Biochemist: The target is a CdiI immunity protein domain-containing protein from Pseudomonadota, with this sequence: MSNDRFDQELFQRIDEVLLYHWDPDGIARDPVEREHYASFVPEIFSALLDDADGQRVMEILLLLETEFLGLSPRPSHARRVADILVDWRAVLEHKYTGASSY

The starting antibody Fv is: VH: EVQLQQSGPVLVKPGASVKISCKASGYTFTSVEMHWVRQSNGKSLEWIGRISPRSGSTSYKHNFKDKASLTVDKSSSTAYMELHSLTSEDSAVYYCARWPLNYWGQGTTLTVSS VL: QAVVTQESALTTSPGETVTLTCRSSTGAITRFHSVNWVQEKPDHLFTGLIAGTSLRVPGVPARFSGSLIGDKAALTITGAQTEDEAIYFCALLDINTWVFGGGTKLTVL

Computed backbone of the complex, before any changes:
Amino acid sequence: MSNDRFDQELFQRIDEVLLYHWDPDGIARDPVEREHYASFVPEIFSALLDDADGQRVMEILLLLETEFLGLSPRPSHARRVADILVDWRAVLEHKYTGASSY
Amino acid sequence: EVQLQQSGPVLVKPGASVKISCKASGYTFTSVEMHWVRQSNGKSLEWIGRISPRSGSTSYKHNFKDKASLTVDKSSSTAYMELHSLTSEDSAVYYCARWPLNYWGQGTTLTVSS
Amino acid sequence: QAVVTQESALTTSPGETVTLTCRSSTGAITRFHSVNWVQEKPDHLFTGLIAGTSLRVPGVPARFSGSLIGDKAALTITGAQTEDEAIYFCALLDINTWVFGGGTKLTVL
């Protein structure tokens, strides 16, 4: 994993967003389960960097909900979570590179 | 049941192009990325690229950017890979696999004759 | 680009536990990486087993598990069966591309 502070902070924010905003299993209240979603973070990170509007992120979340977690899909919730992540990417791009979040 | 059915084996001359198809069934085609991988004789698997069936967005491994072109036809739930300027080094078995690489097609054998 | 290394071959017996490993040339594989495990059976029959380093694909037998052990990703088969004789590939997500290992041929005798 990169020593890049941008990468490390973005990983942290993805981890938190999946746990506290996406949380399809409702496990955020259980401290033992807080690492439950960590295995998805690298793929969300990759998707988030490939896709400016978070569409790929949303697609991954929906598939995880249905095929891996056995839940009914929540498309508008997944869209909202993806939007939060896009916003974090833009904030962190500004913080560490000075580049436009465009 | 998820199935990925690929087109049949192909024998072509160097310099040709070929288009391999991958017809998906058993799931919502536009909801899942399609990946393409090849296996050469005596070599491990090589990831070629991916395509989003919803948007048509693609990503390629660097060495395949000028070799492969990925497309989809949403109405037939079919993904396509076109391979260009073929050489004997491109002879391999080519697979489609949906994300996260859990279901694979049966493979398409491509032979580029010397 | 990362080079991903696996044991070339392993032999086990029915009922034994066997562990296959996956190593990256770029450094330790950590919780910040994603590793998938794929099984190839005769006649090019490929099936995914593990995604996201540790998540078993639905429908895959419970004897297959994925984990991190030291600096490597690992696929463990607890109570190997004769039908587990196959070639096993790991795939490492390197930024936005997948890099496959060379595969491990598992023989069950």

Structural biologist: Every structure and outcome we discuss is a computed prediction, with no experimental measurement behind it.

Biochemist: Numbering each chain sequentially, heavy S31 in CDR-H1 only grazes target E59. Does heavy S31G improve complementarity?

Structural biologist: No, predicted binding is about the same, so the starting design remains the incumbent. Glycine also grazes target E59, suggesting that the serine hydroxyl adds little.

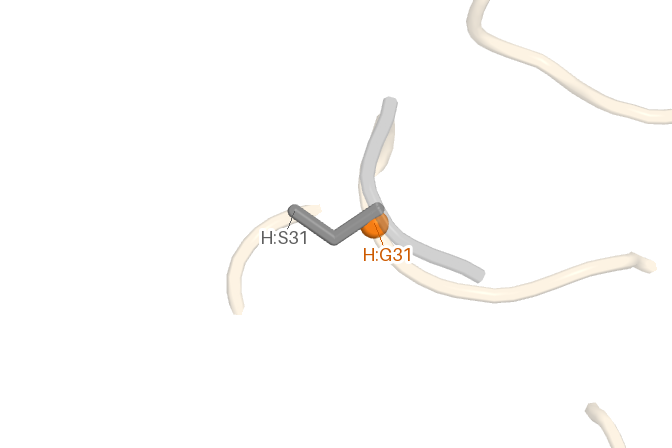
Heavy S31G, with the old side chain gray and the new orange; target residues, blue in close-ups, are too distant to appear here. In every panel, a dashed line is a polar contact in that particular model; the text follows the consensus of the predictions, so the two can differ.

Biochemist: Heavy S52 in CDR-H2 brushes target E59, while light L55 in CDR-L2 rests against target F40 and F68. How does heavy S52I with light L55F compare with the incumbent?

Structural biologist: It probably matches the incumbent, which stays. Heavy I52 meets target R56, and light F55 adds target H36. Elsewhere, light R31 gains a salt bridge to target E35. Extra contacts evidently need not bring a net benefit.

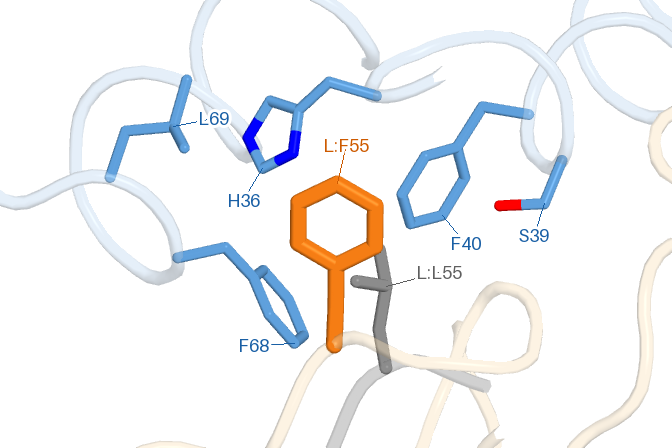
Light L55F beside target H36, S39, F40, F68 and L69.

Biochemist: Heavy R54 in CDR-H2 forms a salt bridge with target E59. Does the heavy R54G candidate lose affinity?

Structural biologist: No, it gains predicted affinity and becomes the incumbent. Glycine makes no lasting target contact, so the contacts don't explain this. Perhaps the bridge hardly repays the cost of immobilizing and desolvating arginine, or glycine suits the loop's turn.

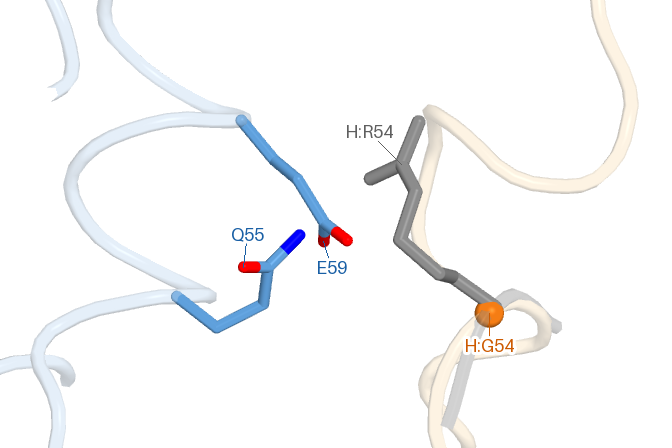
Heavy R54G near target Q55 and E59.

Biochemist: Heavy P100 in CDR-H3 lies against target F68, and light F32 in CDR-L1 against target F11. Do heavy P100L and light F32I improve the fit?

Structural biologist: No, modelled binding worsens. Both new residues keep the same partners, leaving the cause unclear. Losing proline's rigidity or phenylalanine's flat ring could each matter.

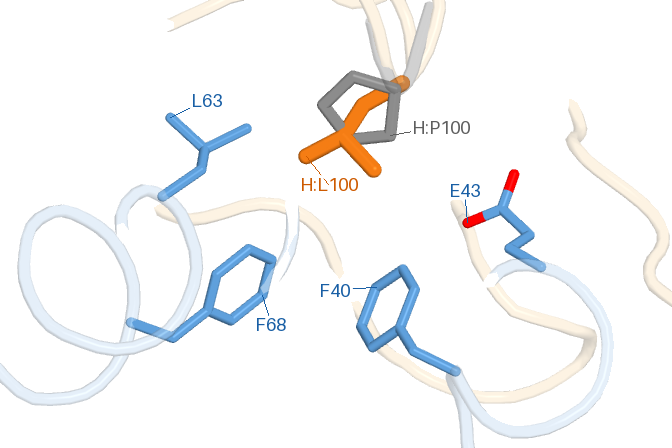
Heavy P100L among target F40, E43, L63 and F68.

Biochemist: Heavy S31 grazes target E59, and heavy R50 sits against the similarly charged target R56. Light S34 touches target P42 and E43, and light L93 also meets that glutamate. How do heavy S31T and R50E with light S34Y and L93T fare?

Structural biologist: They probably underperform the incumbent by a wide margin. No reliable binding arrangement emerges, so I can't describe new contacts. Tyrosine might crowd the space serine occupied, but any of these changes could be responsible.

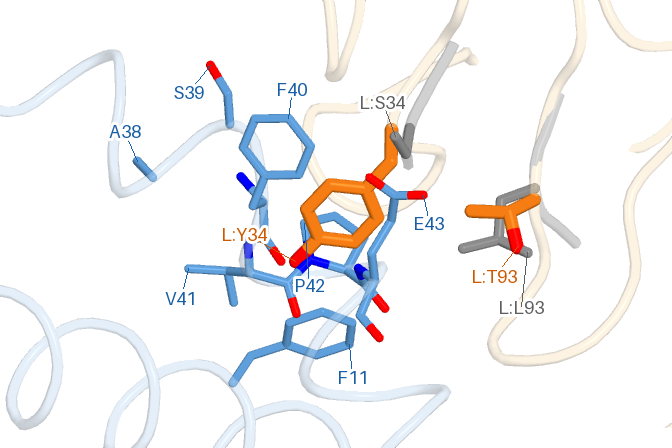
Light S34Y and L93T, overlaid on the earlier design's pose, near target F11, S39, P42 and E43.

Biochemist: Light A51, a framework residue, has only marginal contact with target F40 in the incumbent. Does light A51G cost affinity?

Structural biologist: Yes, predicted affinity falls. Glycine keeps that marginal contact, so the interface offers no clear explanation. The methyl group may help steady the start of CDR-L2.

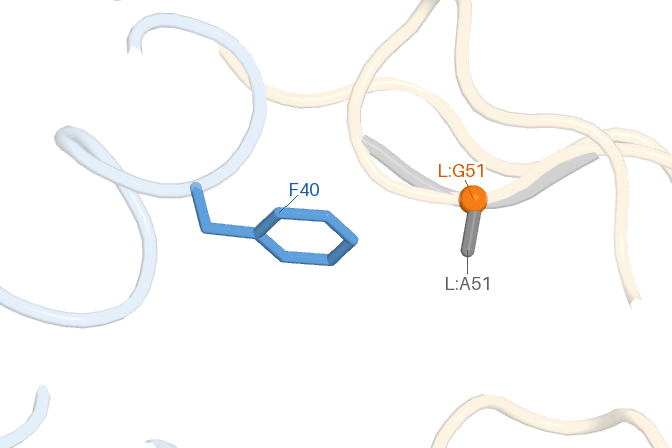
Light A51G next to target F40.

Biochemist: In CDR-L2, light S54 skims target S39, and light R56 skims target F68. Do light S54Q and R56S improve complementarity?

Structural biologist: No, computed binding is essentially unchanged, and neither is kept. Light Q54 just reaches target E35 and S39, and light S56 still skims target F68. Such glancing contacts probably contribute little.

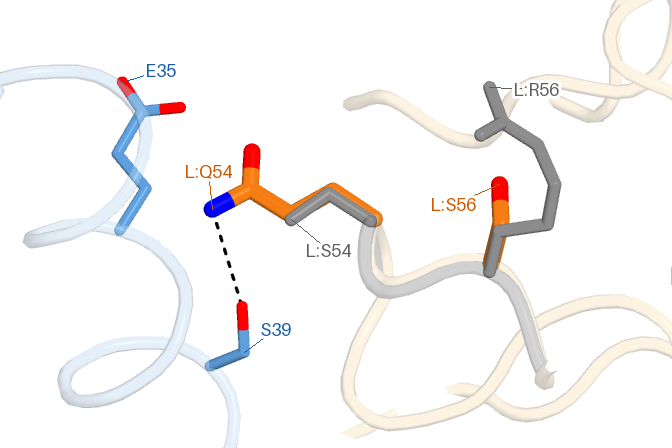
Light S54Q and R56S with target E35 and S39.

Biochemist: Heavy S59 in CDR-H2 hydrogen-bonds to target D50. Light G52 brushes target S39 and F40, while light S54 and R56 make those same glancing contacts. Evaluate heavy S59D with light G52R, S54A and R56G.

Structural biologist: This candidate probably falls far below the incumbent. Heavy D59 gains a salt bridge to target R56, but puts a negative charge beside target D50. Light R52 presses against target S39, F40 and F68, light A54 and G56 have no stable contacts, and light W98 loses target E43. Charge repulsion and crowding are both plausible causes.

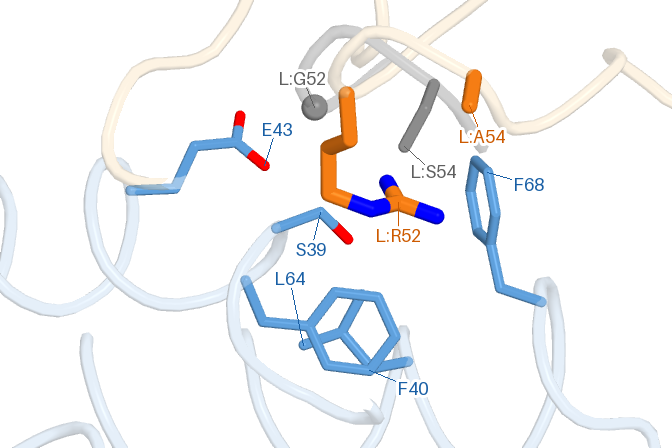
Light G52R and S54A near target S39, F40, E43, L64 and F68.

Biochemist: Light F32 leans on target F11. Does light F32Y lose affinity?

Structural biologist: No, affinity is predicted to hold, and the incumbent stays. Tyrosine meets target F11 too, so the shared aromatic ring probably does the work.

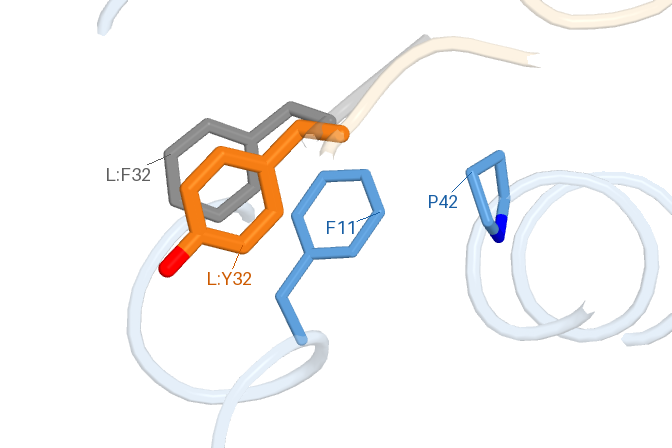
Light F32Y beside target F11 and P42.

Biochemist: Light S34 in CDR-L1 touches target P42 and E43, and light L93 in CDR-L3 touches target E43. Do light S34H and L93R improve the fit?

Structural biologist: No, predicted binding weakens. Light H34 hydrogen-bonds to target E43 and S46. Light R93 bonds to the backbone of target S46 and pairs with target D50, but approaches the positive target R56. Meanwhile, hydrogen bonds from heavy S59 to target D50 and from the light I95 backbone to target S46 disappear, as does light W98's contact with target E43. The new interactions may displace more than they supply.

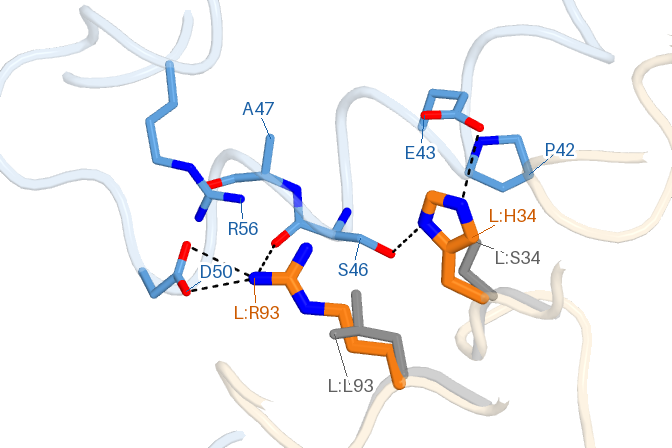
Light S34H and L93R near target E43, S46, D50 and R56, with the old binder overlaid on the new pose.

Biochemist: Heavy E33 in CDR-H1 forms a salt bridge with target R56, and light L55 lies against target F40 and F68. How does heavy E33D with light L55I compare?

Structural biologist: It probably outperforms the incumbent, and both changes carry forward. Heavy D33 keeps the bridge, though near the negative target E59. Light I55 retains both phenylalanines and adds target E35, H36 and S39. Its different branching may suit this patch, but the pair alone can't apportion credit.

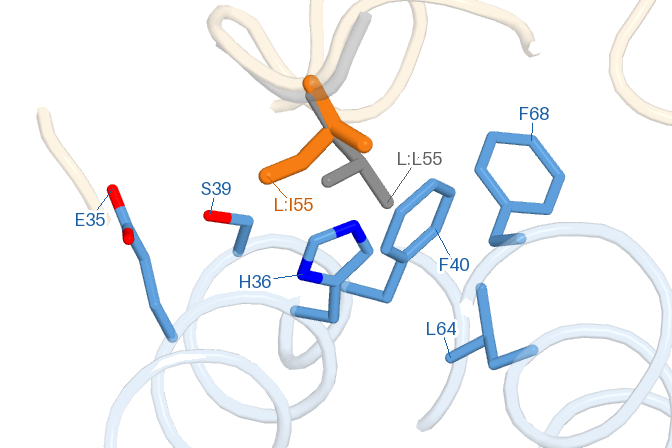
Light L55I among target E35, H36, S39, F40 and F68.

Biochemist: In this incumbent, light F32 still contacts target F11. Does light F32Y cost affinity here?

Structural biologist: No, expected affinity is preserved, though the change isn't adopted. Tyrosine again rests on target F11, with no apparent role for its hydroxyl.

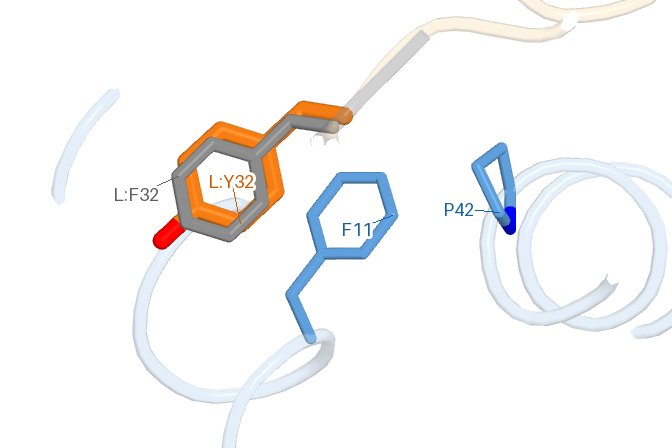
Light F32Y with target F11 and P42.

Biochemist: Light I55 touches target E35, H36, S39, F40 and F68. Does the reversal, light I55L, improve complementarity?

Structural biologist: No, modelled binding becomes much worse. Leucine retains only target F40 and F68. Heavy W99 and light A51 also lose target F40, although that tryptophan gains target L64. With heavy D33 held constant, isoleucine appears important in this background, perhaps by seating its neighbours as well as itself.

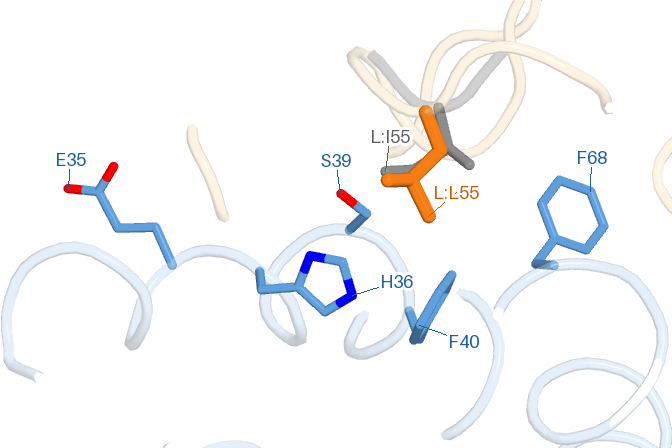
Light I55L beside target E35, H36, S39, F40 and F68.

Biochemist: Heavy S31 still only brushes target E59. How does heavy S31G fare against the present incumbent?

Structural biologist: It probably matches it, so serine stays. Glycine makes the same faint contact, as you might expect at the interface's edge.

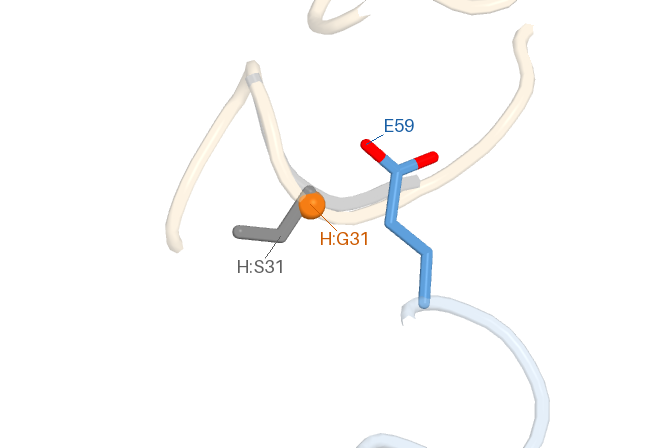
Heavy S31G near target E59.

Biochemist: Take heavy S31G with light F32Y, S34N and I55L. Beforehand, heavy S31 grazes target E59, light F32 meets target F11, and light I55 covers the patch around target F40. Light S34 touches target P42 and hydrogen-bonds to target E43. Does this candidate lose affinity?

Structural biologist: No, predicted affinity rises, and it becomes the incumbent. Light N34 hydrogen-bonds to target E43 and S46, while light Y32 spreads across target D7, Q8, F11 and F45. Light L55 touches target S39, F40 and F68, and heavy G31 remains peripheral. Light R31 gains target F11, although heavy S59 loses its bond to target D50 and heavy W99 loses target F40 and I60.

Individually, the other changes are neutral or harmful, so asparagine may enable a different seating that accommodates leucine. But light S34N never appears alone, and the credit belongs to the combination.

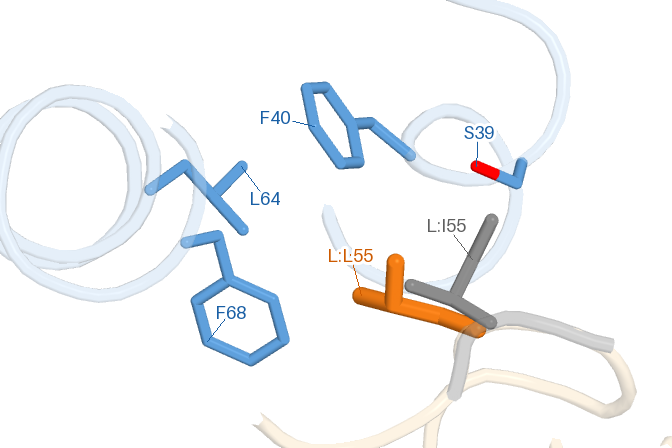
Light I55L near target S39, F40, L64 and F68, with the old binder overlaid on the new pose.

Biochemist: Heavy T30 skims target E59, while heavy W99 in CDR-H3 hydrogen-bonds to target E43 and lies against it and target L63. Light Y32 covers the patch around target F11, and light P58 touches target F68. Do heavy T30Y and W99N with light Y32V and P58M improve the fit?

Structural biologist: No, predicted binding is far worse, and the placement is too uncertain to assign contacts. Removing two well-connected aromatic side chains is a likely cause, though no change is isolated.

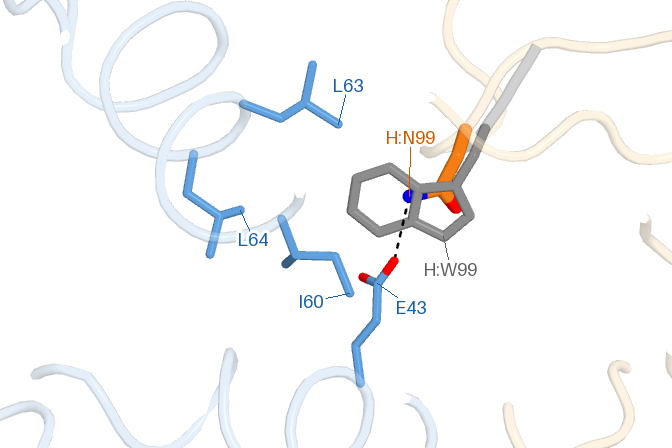
Heavy W99N with target E43, I60, L63 and L64.

Biochemist: Which design comes out best overall?

Structural biologist: The one carrying heavy S31G, E33D and R54G with light F32Y and S34N. It is predicted to bind far better than the start, with a confidently modelled interface. Its sequence is: VH: EVQLQQSGPVLVKPGASVKISCKASGYTFTGVDMHWVRQSNGKSLEWIGRISPGSGSTSYKHNFKDKASLTVDKSSSTAYMELHSLTSEDSAVYYCARWPLNYWGQGTTLTVSS VL: QAVVTQESALTTSPGETVTLTCRSSTGAITRYHNVNWVQEKPDHLFTGLIAGTSLRVPGVPARFSGSLIGDKAALTITGAQTEDEAIYFCALLDINTWVFGGGTKLTVL

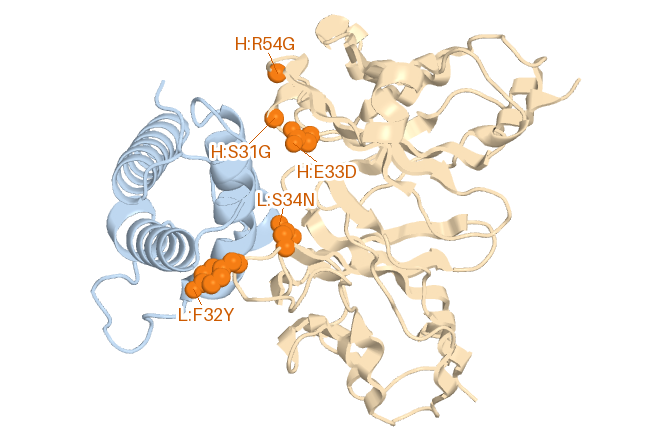
The whole final complex, with the target pale blue, the binder pale orange and side chains that differ from the start as orange spheres.

Biochemist: So what does this target want from a binder?

Structural biologist: The predictions favor nonpolar and aromatic side chains over its helices: heavy V32 and W99 on target L63, heavy P100 and light P58 on target F68, and an aromatic ring at light 32 on target F11. Light 55 suits a branched aliphatic residue against target F40 and F68, with the choice of isoleucine or leucine depending on the surrounding sequence.

They also favor matched polar partners. Heavy D33 pairs with target R56, heavy R50 with target D50, and heavy R98 with target E67, although none of these bridges is assessed alone. Heavy W99 hydrogen-bonds to target E43, and the compact light N34 bonds to both target E43 and S46. Heavy 31 accepts serine or glycine, and heavy 54 does better with glycine than with a salt-bridging arginine.

They disfavor glycine at light 51. With less certainty about individual causes, they also disfavor combinations that put bulky residues at light 34, 52 or 93, place acids at heavy 50 or 59, or strip the rings from heavy W99, heavy P100 and light 32. Added contacts alone are a poor guide here, so judge each change alongside its neighbours.